Fitting a helical minibinder to very short patch repair endonuclease

A surface that mixes oily side chains with charged ones poses an awkward problem: a binder must cover the first without stranding the second away from water. Very short patch repair endonuclease, a DNA repair enzyme from Pseudomonadota, has such a site, where a helix bearing methionine, leucine and valine follows a positively charged loop.

The target sequence: MDVHDKQTRSKNMRAIRSKNTKPELLLRRLLHKEGLRYRVCPKAIPGKPDIWLRKYNAAIFVHGCFWHMHGCAVFKLPQTRQEFWKSKLESNFARDKVVQSQLRRLGIRVLVVWECSLKGKNRLAKPMINLLVKTWLVSGSSSGELTEQGLYAN

The starting binder, 94 residues long: QKKKKKKKKKKDDDDDEEEEEEEEKEDKEDKFLEKAKKQFDKALDLFKKSEREEKDKGDDDDKKISRAKAAAALIAAAQYAFAQYLQRKKRLKQ

The predicted pose of the binder on its target:
Amino acid sequence: MDVHDKQTRSKNMRAIRSKNTKPELLLRRLLHKEGLRYRVCPKAIPGKPDIWLRKYNAAIFVHGCFWHMHGCAVFKLPQTRQEFWKSKLESNFARDKVVQSQLRRLGIRVLVVWECSLKGKNRLAKPMINLLVKTWLVSGSSSGELTEQGLYAN
Amino acid sequence: QKKKKKKKKKKDDDDDEEEEEEEEKEDKEDKFLEKAKKQFDKALDLFKKSEREEKDKGDDDDKKISRAKAAAALIAAAQYAFAQYLQRKKRLKQ
Repeated sequence: MDVHDKQTRSKNMRAIRSKNTKPELLLRRLLHKEGLRYRVCPKAIPGKPDIWLRKYNAAIFVHGCFWHMHGCAVFKLPQTRQEFWKSKLESNFARDKVVQSQLRRLGIRVLVVWECSLKGKNRLAKPMINLLVKTWLVSGSSSGELTEQGLYAN
Repeated sequence: QKKKKKKKKKKDDDDDEEEEEEEEKEDKEDKFLEKAKKQFDKALDLFKKSEREEKDKGDDDDKKISRAKAAAALIAAAQYAFAQYLQRKKRLKQ
């Protein structure tokens, strides 16, 4: 509750309010506002998801679109050192798939929330983010993704 | 209450005005989506009631199908709300 405290705004206003709000913090504040209880980066859960909701047996990962090679308009491979970047990003992508497979075998539900849905030109409005994440949590779907184009659930 | 804020308007007011503009803009976006959220909340309530009724009446395949239909309806309501949001967002960009 106190993330929106006046003291927080006074101390960190420029770093949090406008440009430097990290996508993970934004999503956590939104879920907290909805009364959802969660843990951050629990050690016991493979991949150390950004948000763990025990009540829903659900892990949420907030993925940066560049670092996790999201196929959206935001991702562009740098023009310089392309072999280095391609190799590094492909390694991240492979690791993501391994983690998601591990969680699936454990019966843990996985939602990937992409950066493009949370910040940038085409970000979703905060009430829409809340609605879509809540929909996924309540629906019981085993997996899903939230992008700037909405919720995709299985 | 509100009128006491105006005593010190000189030096750091630019940051406060910018923040108030962002909050006002964000507040209007929240109100724009309020109708869609109310429809979703109604669907969610019906889904929760359906879930409770199925538990009260026992188990079997019919109850699994009923819960699946209720979940599908909830997802459809959310997709409808998102479509309205996208249509509105397109107009605002014009």

All structures and binding effects described here came from computation, and none from measurement.

The binder began with two helices against the site. On the first, L33, F40 and F47 met target M128, L131 and V138, respectively. On the second, F82 nestled among target L124, M128, L132, Q149 and G150. Each round made one or two swaps in the current lead, the best design up to that point.

In round 1, E to S at position 26 with K to Q at position 93 had a neutral influence on predicted binding. Binder E26 had rested against target K126, which serine only grazed, while position 93 stayed on the fringe near target N122. Neither swap was kept.

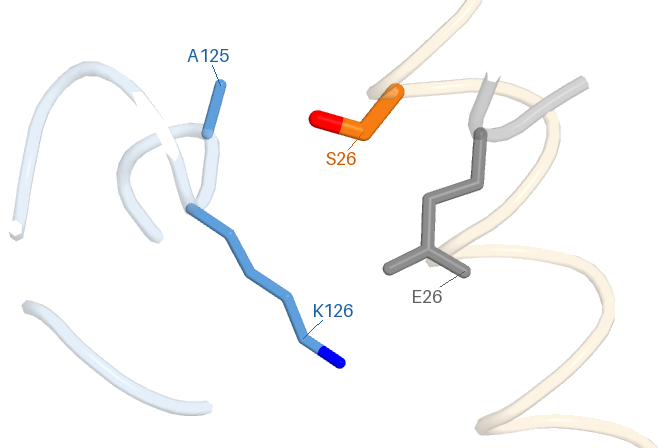
E to S at position 26 near target A125 and K126, with the old side chain gray, the new one orange and target residues blue. The close-ups each come from a single predicted structure, whose polar contacts are dashed; the description keeps to bonds found in a majority of the models.

In round 2, F to L at position 40 with K to R at position 89 produced a gain in predicted binding. Leucine preserved the contact with target L131, whereas arginine gave up lysine's hydrogen bonds to the backbone of target N122 and R123. The binder shifted, bringing its I75 against target A153 and letting its Q79 hydrogen-bond to the backbone of target L151. Better seating of the second helix may explain the gain, though neither swap can be credited alone. Both were carried forward.

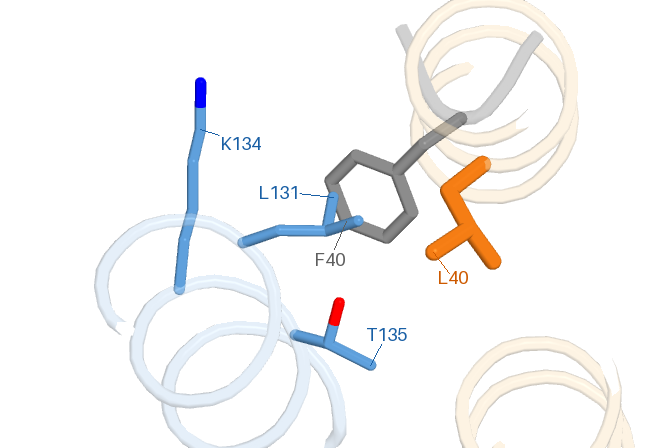
F to L at position 40, with target L131, K134 and T135.

Round 3's swap, K to L at position 37, was predicted to be beneficial for binding. The lysine, on the first helix, had only brushed target L131, but leucine settled against P127, M128 and L131. This nonpolar patch probably suited a branched hydrocarbon better than a flexible chain ending in a charge. The swap joined the current lead.

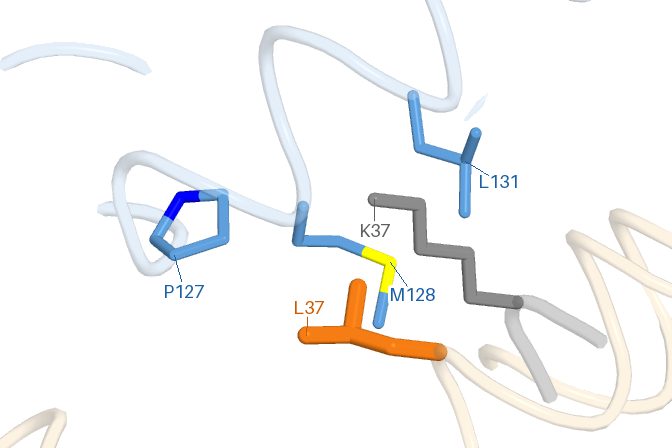
K to L at position 37, with target P127, M128 and L131.

Round 4 tested F to I at position 47, and the result was modelled as a far looser binder than the current lead. The ring had lain against target V138 and S139, while isoleucine found no lasting contact, presumably because it was too short. F47 stayed.

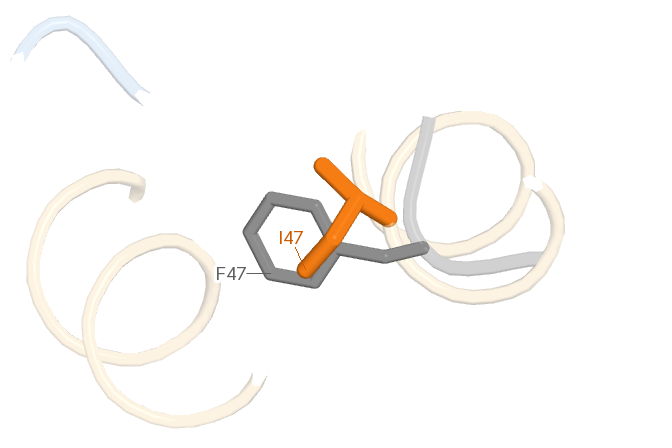
F to I at position 47, with the old binder overlaid on the new pose.

In round 5, L to P at position 44 with Y to Q at position 85 strongly disfavored predicted binding. Binder L44 had bridged target L131, T135 and V138, and proline lost those contacts. Glutamine did pack against target M128, which the tyrosine had only skimmed. Proline may also have strained the first helix, but the two effects were not separated, and both swaps were dropped.

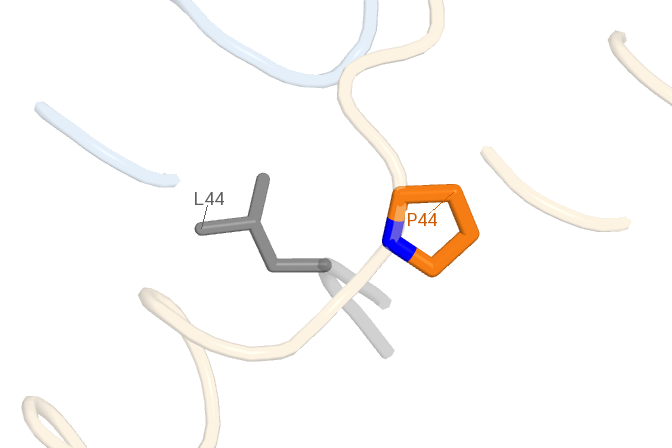
L to P at position 44, with the old binder overlaid on the new pose.

Introduced into the current lead in round 6, F to K at position 82 produced a large loss in predicted binding. Phenylalanine had sat among target L124, M128, Q149 and G150, whereas the lysine variant could not be placed reliably. Burying a charge there would probably be costly. F82 was retained.

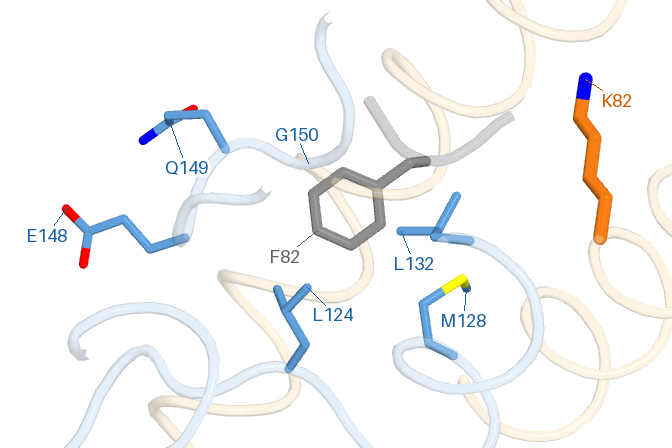
F to K at position 82, laid onto the earlier pose beside target L124, M128, L132 and Q149.

In round 7, F to V at position 47 was predicted to be highly detrimental. Valine lost the ring's hold on target V138 and S139, again suggesting too little reach. The binder shifted and its L74 met target V138, but that evidently did not compensate, and the swap was discarded.

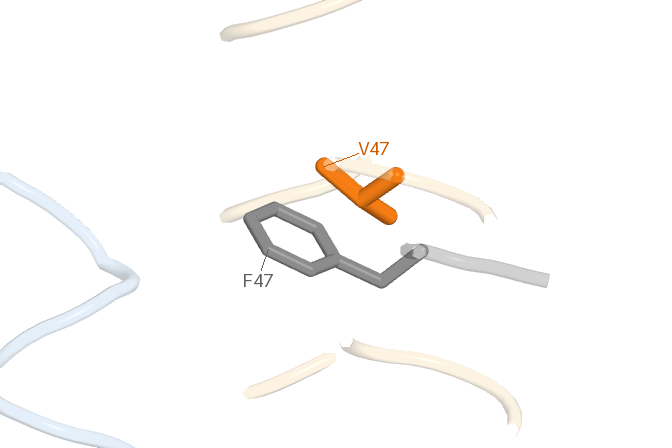
F to V at position 47, with the old binder superposed on the new pose.

Round 8 evaluated L to A at position 33, giving a much looser binder by prediction. Leucine had covered target A125 and M128. Alanine met P127 instead, in a shifted pose that lacked the salt bridges from binder E23 and D27 to target R123. A methyl group probably offered too little nonpolar surface, and L33 remained.

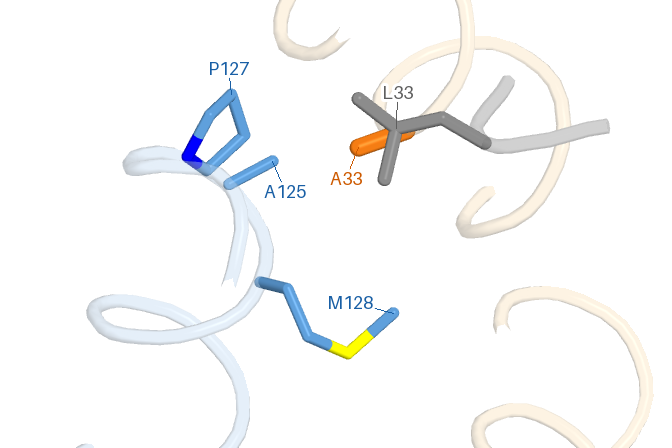
L to A at position 33, with target A125, P127 and M128.

In round 9, E to M at position 26 with D to T at position 27 disfavored predicted binding. Both acids had formed salt bridges with target R123, and D27 had also touched target A125 and hydrogen-bonded to the backbone of K126. Neither replacement held a contact. Removing both charges beside a positive loop may have caused the loss, and the pair was dropped.

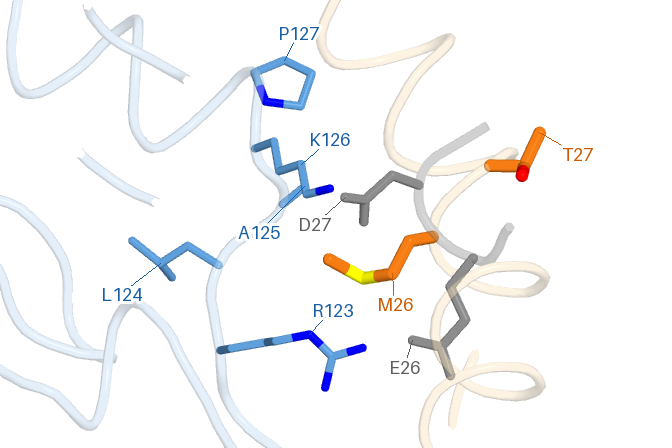
E to M at position 26 and D to T at position 27, with target R123 through P127.

Round 10 introduced Y to E at position 85, which produced a steep loss in computed binding. Tyrosine had only grazed target A125 and M128, and the variant had no dependable pose, so the contacts explain little. An acid may be poorly tolerated beside those nonpolar residues. Y85 stayed.

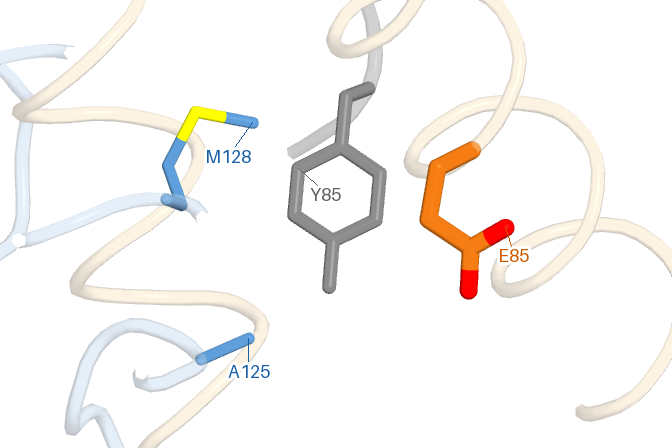
Y to E at position 85, laid onto the earlier pose beside target A125 and M128.

Applied in round 11, D to S at position 27 was predicted to be neutral for binding. Serine gave up all of the aspartate's contacts, and binder E23 also parted from target R123. Those exposed salt bridges apparently contributed little overall. The current lead was unchanged.

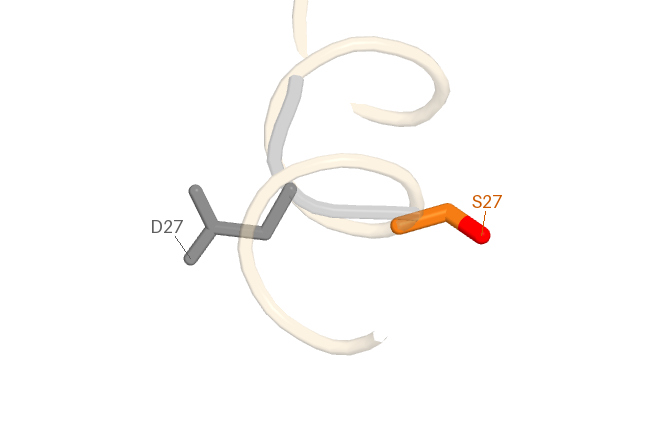
D to S at position 27, with the old binder overlaid on the new pose.

Round 12 examined F to Y at position 82 with L to R at position 86, and the expected binding was far looser. Tyrosine kept target L124 and M128 and hydrogen-bonded to the backbone of A125, but left Q149 and G150. Arginine also lost the leucine's contact with target Q149. Pulling away from that loop may have been the cost, though either swap could be responsible. Neither was kept.

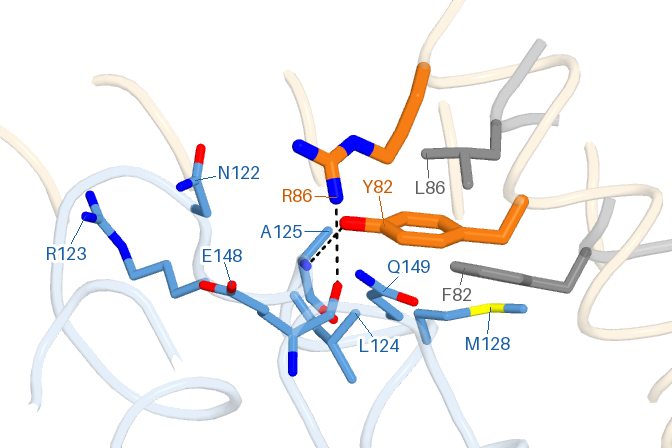
F to Y at position 82 and L to R at position 86, with target N122, L124, A125, M128 and Q149.

In round 13, D to E at position 27 with D to A at position 41 disfavored modelled binding. Glutamate lost the aspartate's contacts with target R123, A125 and K126, and alanine no longer reached target L131. Since serine had been tolerated at 27, suspicion falls on position 41, although it was never changed alone. Both swaps were set aside.

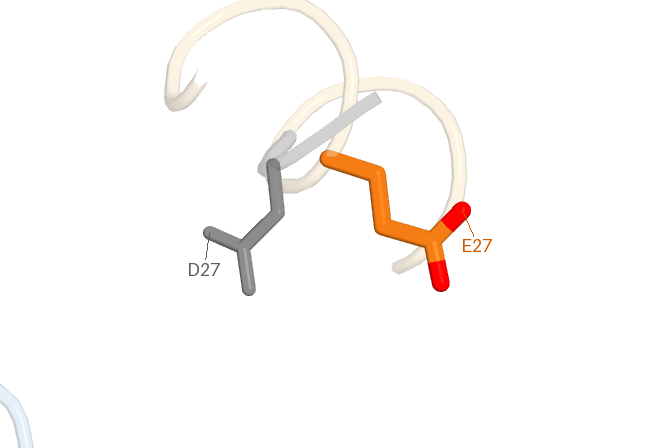
D to E at position 27, with the old binder superposed on the new pose.

In round 14, R to E at position 89 produced a large loss in predicted binding. In the current lead, the arginine hydrogen-bonded to the backbone of target R123, whereas glutamate made no stable contact. A carboxylate cannot donate a hydrogen bond to a backbone carbonyl, which may explain why it fared badly even beside a positive loop. R89 was retained.

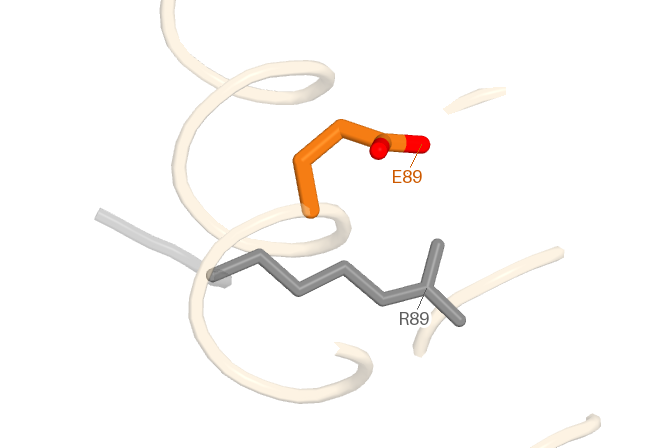
R to E at position 89, with the old binder overlaid on the new pose.

Round 15's swap, F to W at position 47, was predicted to be severely detrimental. Where phenylalanine had fitted against target V138 and S139, tryptophan left the binder's placement uncertain. The larger ring may have been too bulky, and it was not adopted.

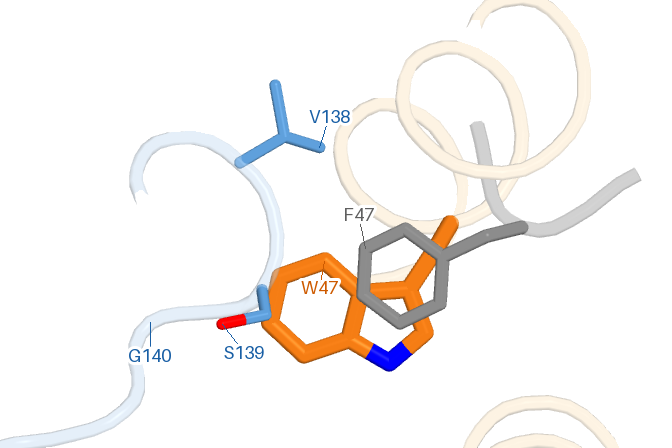
F to W at position 47, laid onto the earlier pose beside target V138, S139 and G140.

Round 16 tested K to Q at position 93 alone, and the result was a tighter predicted binder than the current lead. Neither residue, near the end of the second helix, held a target contact, so there is no direct explanation. The pose shifted, bringing binder D30, L33 and E34 against target P127 while binder E23 and D27 released target R123. The swap was kept. It had also been part of the neutral pair in round 1, so its effect may depend on the rest of the sequence.

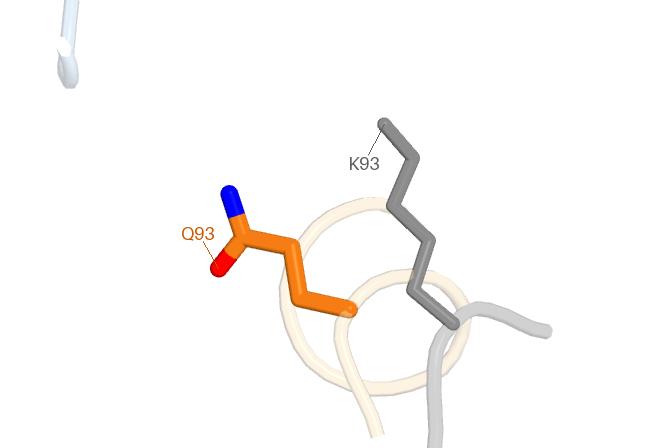
K to Q at position 93, with the old binder superposed on the new pose.

In round 17, F to M at position 47 with R to M at position 52 strongly disfavored predicted binding. M47 still touched target V138, and replacing binder R52 removed a positive charge close to target K55. Yet the binder moved, its L33 and E34 leaving target P127 and its L37 leaving target M128. Losing the rigid ring is a plausible cause, though the pairing leaves that open. Neither swap was kept.

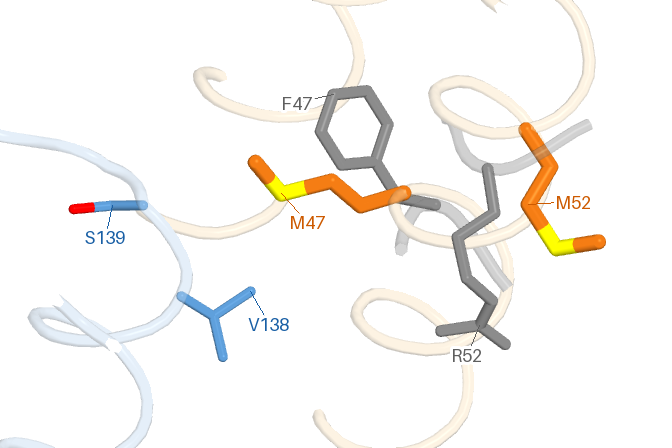
F to M at position 47 and R to M at position 52, overlaid on the new pose with target V138 and S139.

The best design came from round 16. It carried L37, L40, R89 and Q93, and was predicted to bind far better than the start, with a confidently modelled interface.

Its sequence: QKKKKKKKKKKDDDDDEEEEEEEEKEDKEDKFLEKALKQLDKALDLFKKSEREEKDKGDDDDKKISRAKAAAALIAAAQYAFAQYLQRRKRLQQ

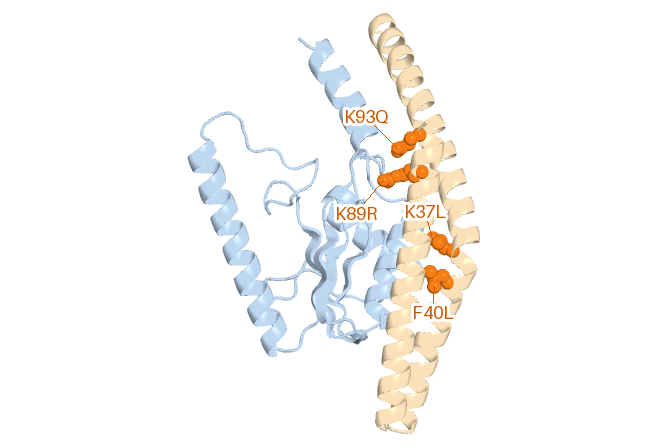
The final complex, with the target pale blue, the binder pale orange and the changed side chains as orange spheres.

Against this target, the predictions favor a nonpolar stripe along the binder's first helix: leucines at 33, 37, 40 and 44 following the target helix from P127 to T135, then phenylalanine at 47 against target V138. On the second helix they favor phenylalanine at 82 between target M128 and the Q149 loop, tyrosine at 85 beside target A125, and a hydrogen-bond donor such as arginine at 89 for the backbone of target N122 and R123. Glutamine was preferred to lysine at 93, for unclear reasons.

Around that core, the final model paired binder E26 with target R123 and binder D41 and D45 with target K134, though the acid at 27 appeared dispensable. The predictions argue against smaller or bulkier replacements at 47, alanine at 33, lysine at 82, and glutamate at 85 or 89. Less certainly, because the swaps came in pairs, they also discourage proline at 44, tyrosine at 82 and alanine at 41.